The binder covers a broad face of heat shock protein 70 from Emiliania huxleyi, made up of largely hydrophobic strands, the loops leading out of them, and neighbouring helices that carry arginines. All structures and binding effects described here are computed rather than measured, and they may be mistaken.

Target sequence: GLLVGIDLGTTNSAIALLRGGEPSLLPNARGEPLTPSTVAFTGDGTVLVGAAADLQASQNVRNTVVAAKRFIGRTVRQCKAEIARAQYTVVGDEEGAAMFRLPAVGDLSPEEAGACVLAELLGALDVPASEICRAVVTVPAYFDAPQRQATLAAARLAGL

Starting minibinder: DLRLYLLKNPLKPVASDDDDDEFVASAKPVSDNLLEIELPNGDKLSFVPPDSDPDWEDDDDAALIIVFDNGDDVEEYLIRFDPETERLVLRRIN

Predicted starting complex, target first:
Amino acid sequence: GLLVGIDLGTTNSAIALLRGGEPSLLPNARGEPLTPSTVAFTGDGTVLVGAAADLQASQNVRNTVVAAKRFIGRTVRQCKAEIARAQYTVVGDEEGAAMFRLPAVGDLSPEEAGACVLAELLGALDVPASEICRAVVTVPAYFDAPQRQATLAAARLAGL
Amino acid sequence: DLRLYLLKNPLKPVASDDDDDEFVASAKPVSDNLLEIELPNGDKLSFVPPDSDPDWEDDDDAALIIVFDNGDDVEEYLIRFDPETERLVLRRIN
């Protein structure tokens, strides 16, 4: 089976592949080793990830999610500073968990935003994600259990 | 910085007997953003260090990794560089 390593970063994300005993970073569709951790939703239902999302961000500020990692696994009470700086609307769900309220699609969880980025990274593989037998996802050492669980949820949503 | 230490000092795996959940791994640099980690049992992992995270300080010798296997089991490890022994140490935290 296929072995992968993933950094789902605040600003950039990357995927590495171990095949035949040789590890390598897997370049994205633009030939670059890093993919911006940006997800955008357009009015016609299109989802953009990475550089494509960045290219339209100034024209679509309320539907372009950056830095979702700052919110993953956290409540709105825990994220007051981050919410104040965000150009998109952040609301709490029934339990206070941070959610993105985007005019184009409605409420989107940080896990779902992360899953969009992960799906873009996994799309660089020449085989389906079901061929992956082991995946390593790196998170900061200071992540607590809810943040780690939310990162796991993002990975599950992306098919891992 | 963890990446810089590992580039200069490739480490070899040595089993730790001080903690049931703790073991020593080796790492070798492959590129600027990629390390190969070899566990004591001979398994290899590709490790992409967390970077560009403004809340994560590069001076820390530690990161967490979440390992997904084909089953429902998920393993979480603290990975750190011990500067006194010059070894990469993994500890299971779940």

Each step mutates the binder and compares the variant with the running best, which at first is the starting design.

## Step 1: Pro54Asp

In terms of predicted binding, Pro54Asp is neither a gain nor a loss. The loop proline rests against target Thr10. Aspartate keeps that contact, hydrogen-bonds to the backbone of Thr10 and Thr11, and forms a salt bridge with target Lys69. However, binder Asp53 loses its own bonds to Thr10 and Lys69, so one carboxylate appears simply to replace another. The mutation is dropped.

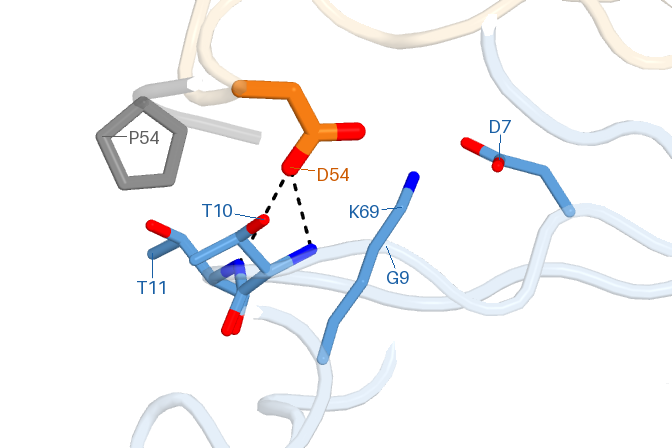
Pro54Asp near target Thr10, Thr11 and Lys69, with the old side chain gray, the new one orange and target residues blue. Here and below, any dashes link polar atoms that lie close in one sampled model; the text follows the consensus of the predictions, so the two can differ.

## Step 2: Ala27Val/Val67Ile

Predicted affinity after Ala27Val/Val67Ile stands level with that of the running best. Neither residue at binder position 27 holds a contact with the target. In the fourth strand, Val67 only grazes target Arg134 and Ala135, whereas isoleucine makes a backbone bond with Ala135 and reaches Leu152 and Leu160. The added packing brings no evident benefit, and neither mutation is kept.

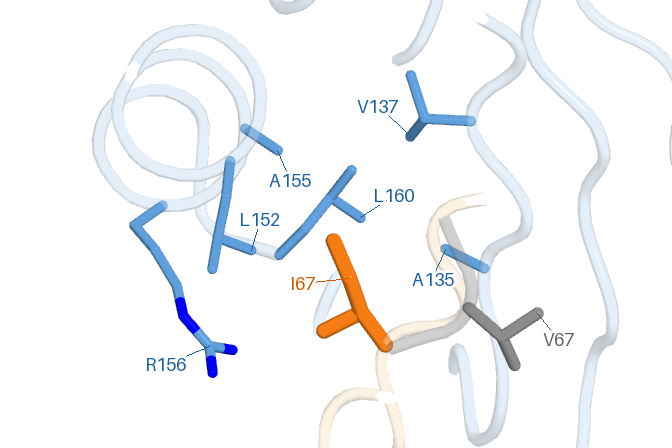
Val67Ile near target Ala135, Leu152 and Leu160.

## Step 3: Leu64Thr/Asn70Ser

With Leu64Thr/Asn70Ser, the predicted verdict is improved binding. Leu64, in the fourth strand, only brushes target Val137 and Thr138; threonine lies against Val139 and pairs with its backbone. Beta-branched residues favor extended strands, which may help this pairing. Loop residue 70 goes from no stable contact to a light touch on target Arg156. Binder Asp53 also trades target Lys69 for Arg70, which Asp55 now engages too. Neither mutation can be credited alone, and both are carried forward.

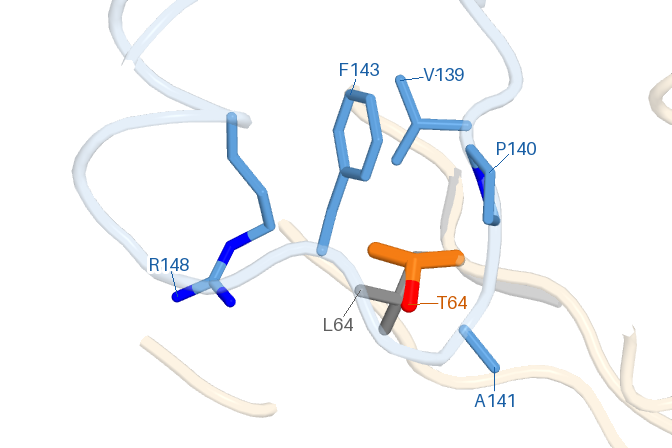
Leu64Thr near target Val139, Pro140 and Ala141.

## Step 4: Leu35Phe

Predicted affinity for the Leu35Phe variant goes up. Neither side chain at this second-strand position makes lasting contact with the target, although neighbouring binder Leu34 gains a contact with target Leu25. The ring may steady the binder's own fold, but the contacts alone do not explain the gain. Phe35 joins the running best.

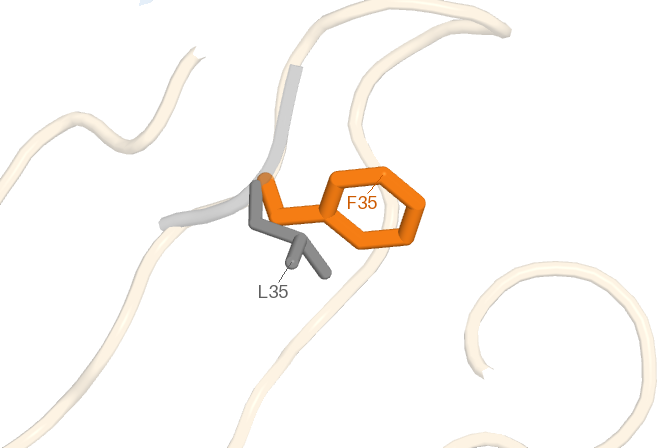
Leu35Phe, with no target residue close enough to be drawn.

## Step 5: Phe47Leu/Glu76Gln

According to the prediction, the Phe47Leu/Glu76Gln variant binds worse than the running best. Leucine preserves the third strand's contact with target Thr138. In the fifth strand, glutamine replaces the salt bridge to target Arg148 with hydrogen bonds to Arg148 and Gln149. Losing the charge pair is a plausible cost, though the smaller side chain at 47 may also matter. Both are discarded.

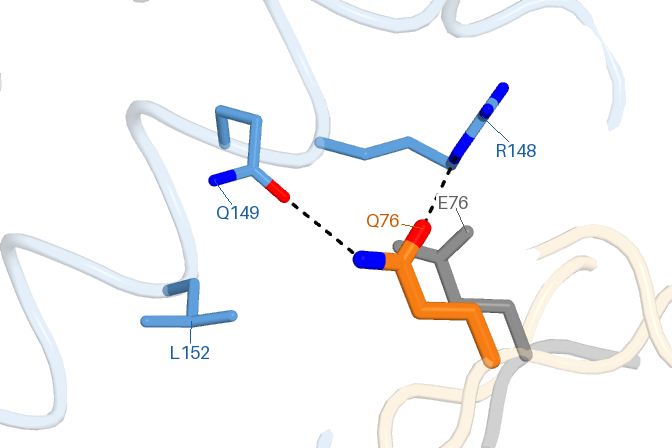
Glu76Gln near target Arg148, Gln149 and Leu152.

## Step 6: Val30Asp

For modelled binding, Val30Asp is a step backward. Both residues sit in the first strand against target Pro23, but a proline ring offers a carboxylate no polar partner, so the charge probably pays for shedding water. Binder Leu34 and Phe47 also lose their contacts with target Leu25 and Thr138, respectively. Valine stays.

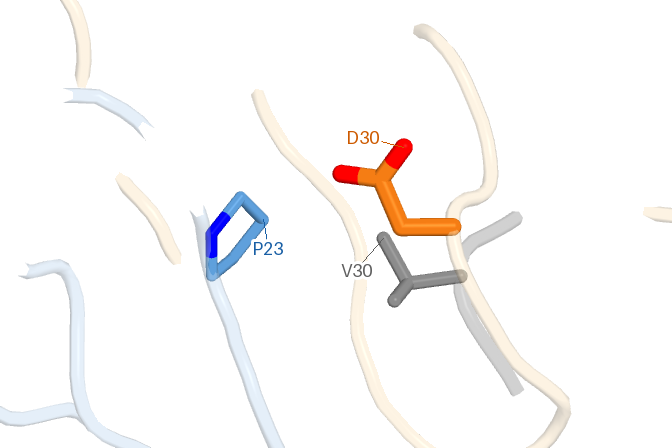
Val30Asp beside target Pro23.

## Step 7: Pro54Leu/Gly71Ile

Computed affinity after Pro54Leu/Gly71Ile stands far below that of the running best. Leu54 reaches target Thr10, which the proline no longer contacts. Ile71 loses the glycine's backbone bond to target Arg156, and binder Asp53 loses its salt bridge with target Arg70. Glycine permits turns that isoleucine makes poorly, so loop strain is plausible, but Leu54 may share the blame. The pair is rejected.

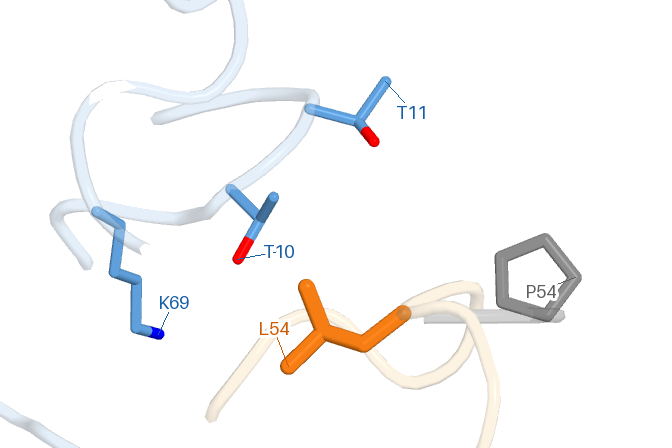
Pro54Leu near target Thr10, Thr11 and Lys69.

## Step 8: Glu75Met

The computed verdict on Glu75Met is steady binding. The fifth-strand glutamate only skims target Arg134, and methionine finds no regular partner, so little seems to be at stake. Binder Leu34 loses target Leu25 without evident cost, suggesting that this contact does not account for step 4. Glutamate is retained.

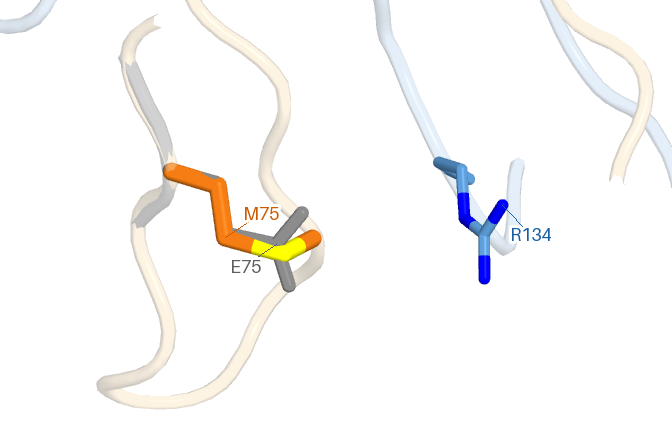
Glu75Met near target Arg134.

## Step 9: Phe68Leu

Predicted affinity for the Phe68Leu variant stays the same. Phe68, in the fourth strand, fills a hydrophobic patch formed by target Ala135, Val137, Leu152, Ala155 and Leu160. Leucine covers less, but keeps both leucines and the Ala135 backbone bond, and adds contact with Arg156. Binder Asp69 and Gly71 lose their bonds to Arg156, while Asp51 gains a salt bridge with target Lys69. A ring appears dispensable here, but with no gain, Phe68 remains.

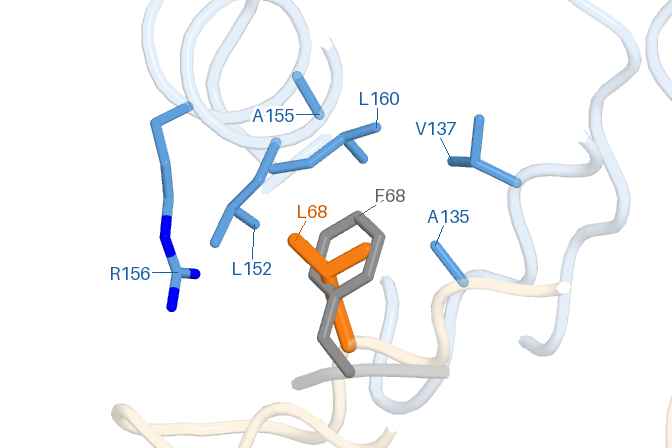
Phe68Leu among target Ala135, Val137, Leu152 and Leu160.

## Step 10: Ser46Val

The Ser46Val variant is predicted to bind better than the running best. The third-strand serine sits loosely beside a nonpolar surface, whereas valine nestles against target Leu3, Val4, Ala16, Leu18 and Pro23. Exchanging a small polar side chain for a hydrophobic, strand-favoring one probably fills space and buries that surface. Val46 is carried forward.

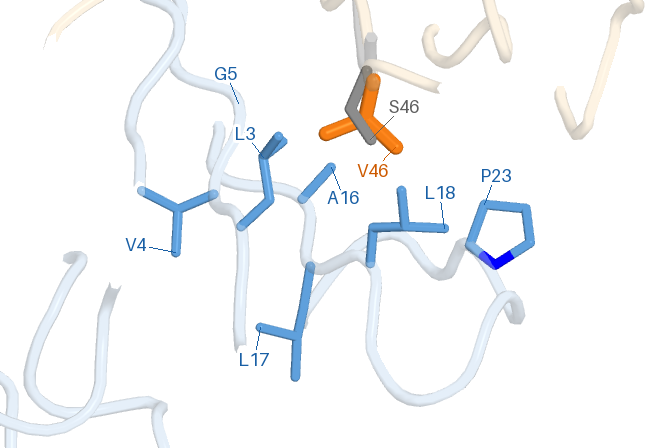
Ser46Val among target Leu3, Val4, Ala16, Leu18 and Pro23.

## Step 11: Leu34Ala/Asp58Ala

In predicted binding, Leu34Ala/Asp58Ala neither gains nor loses ground. Second-strand Leu34 covers target Ala16, Pro23, Ser24 and Leu25, while alanine only grazes Ala16 and Leu25. Loop residue 58 brushes target Tyr142 either way. Binder Val30 picks up target Ser24 and Val46 shifts toward Leu17, which may compensate. The running best is unchanged.

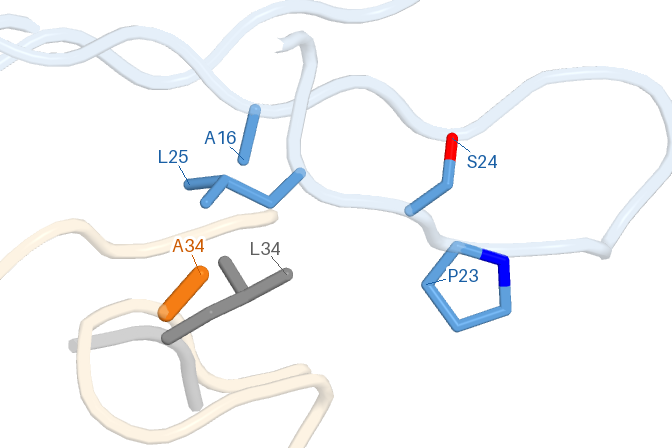
Leu34Ala near target Ala16, Pro23, Ser24 and Leu25.

## Step 12: Ala63Pro/Ile65Tyr

Modelled affinity after Ala63Pro/Ile65Tyr falls far below that of the running best. In the fourth strand, Ala63 lightly touches target Thr138, Val139 and Ala141; proline keeps only Ala141. Ile65 lies over target Val136 and Thr138, but tyrosine moves to Val139, Ala141 and Arg148 and bonds to the Val139 backbone. This suggests that the strand has slipped, whether from the bulky ring or from proline, which lacks a backbone hydrogen-bond donor. Neither is kept.

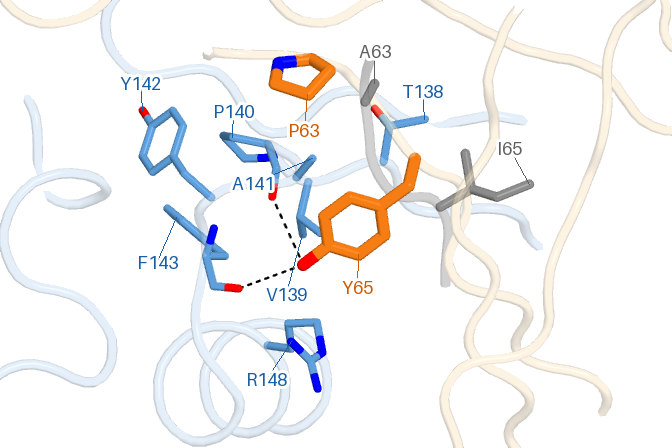
Ala63Pro and Ile65Tyr near target Thr138, Val139, Ala141 and Arg148.

## Step 13: Val48His/Phe68Trp

For Val48His/Phe68Trp, the predicted verdict is worsened binding. Loop residue Val48 lies against target Gly5, Ile6 and Asp7; histidine leaves Gly5 and Ile6, reaches Ala14 and hydrogen-bonds to Asp7. Trp68 retains the phenylalanine's contacts and adds Arg156 and a bond to the Leu160 backbone. Binder Val46, however, loses target Val4. Either larger side chain might crowd the interface, and both are dropped.

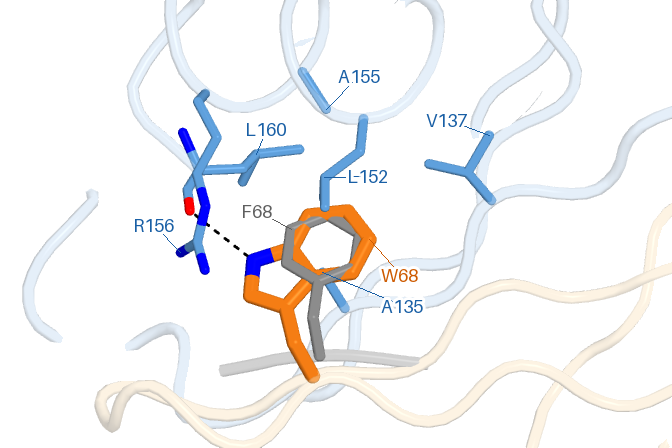
Phe68Trp among target Ala135, Leu152, Arg156 and Leu160.

## Step 14: Asp55Asn

Expected affinity for the Asp55Asn variant holds steady. The loop aspartate forms salt bridges with target Arg70 and Arg85, whereas asparagine merely rests against Arg70. These charge pairs seem to add little, perhaps because water competes for them. Aspartate stays.

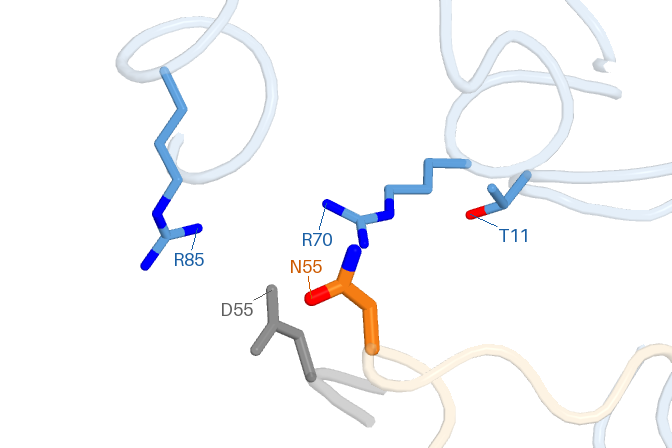
Asp55Asn near target Arg70 and Arg85.

## Step 15: Leu78Asn

According to the prediction, Leu78Asn binds no differently from the running best. The fifth-strand leucine leans on target Ala141, which asparagine hardly reaches. So small a hydrophobic contact is probably peripheral. The mutation is not adopted.

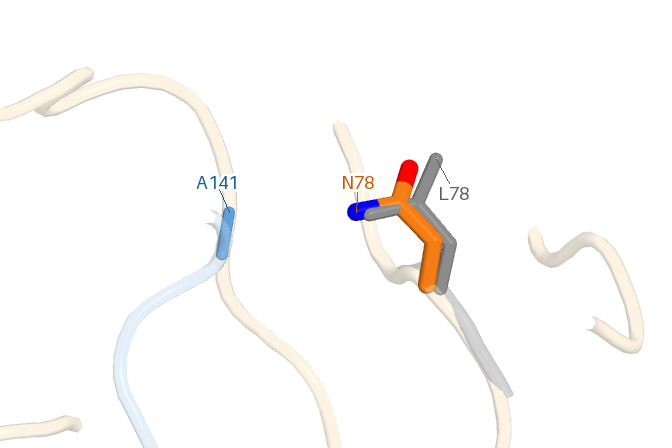
Leu78Asn near target Ala141.

## Step 16: Trp56Pro/Phe68Ile

In computed binding, Trp56Pro/Phe68Ile is neither an advance nor a setback. Proline gives up the loop tryptophan's contacts with target Tyr142 and Phe143. Ile68 covers less than phenylalanine but, like leucine earlier, keeps target Leu152, Leu160 and the Ala135 backbone bond. New bonds from binder Lys44 and Asp69 to target Arg134 may offset the losses. Neither mutation is carried forward.

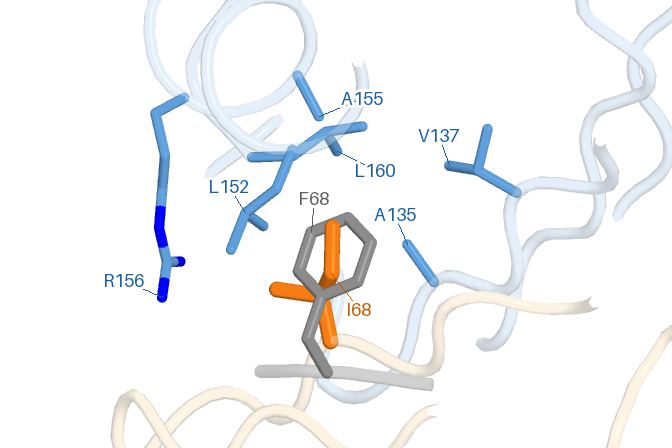
Phe68Ile near target Ala135, Leu152 and Leu160.

## What the target wants

The best design is the one from step 10, combining Leu35Phe/Ser46Val/Leu64Thr/Asn70Ser. It is predicted to bind far better than the start, with a confidently modelled interface.

Final sequence: DLRLYLLKNPLKPVASDDDDDEFVASAKPVSDNLFEIELPNGDKLVFVPPDSDPDWEDDDDAATIIVFDSGDDVEEYLIRFDPETERLVLRRIN

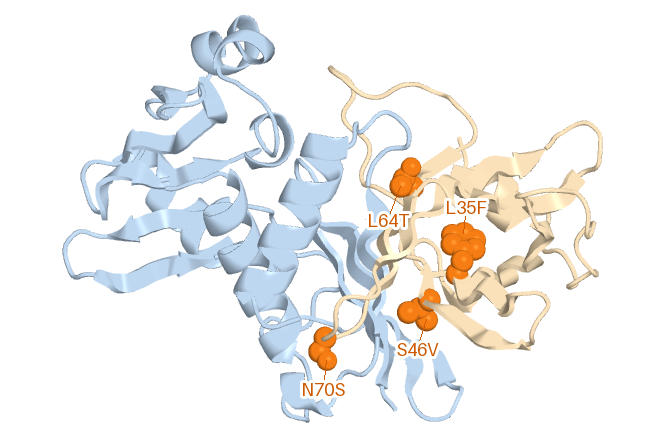
The final complex, with the target pale blue, the binder pale orange and side chains that differ from the start as orange spheres.

The predictions favor a binder that extends the target's sheet: binder Thr64, Ile66 and Phe68 pair their backbones with target Val139, Val137 and Ala135, respectively. They favor compact hydrophobic side chains at binder position 46, beside target Leu3 and Leu18, and at 30, against Pro23. Position 68 suits phenylalanine, leucine or isoleucine against target Leu152 and Leu160. Phenylalanine is preferred to leucine at binder position 35, apparently for indirect reasons, while positions 55, 75 and 78 tolerate the substitutions tried.

The clearest thing to avoid is a negative charge at binder position 30. Paired mutations also argue, less specifically, against proline or added bulk in the pairing strand, rings at 48, and removal of Pro54, Gly71, Phe47 or the Glu76 charge facing target Arg148 in the combinations tried. Overall, the predictions favor snug nonpolar packing around an undisturbed strand pairing over simply adding contacts.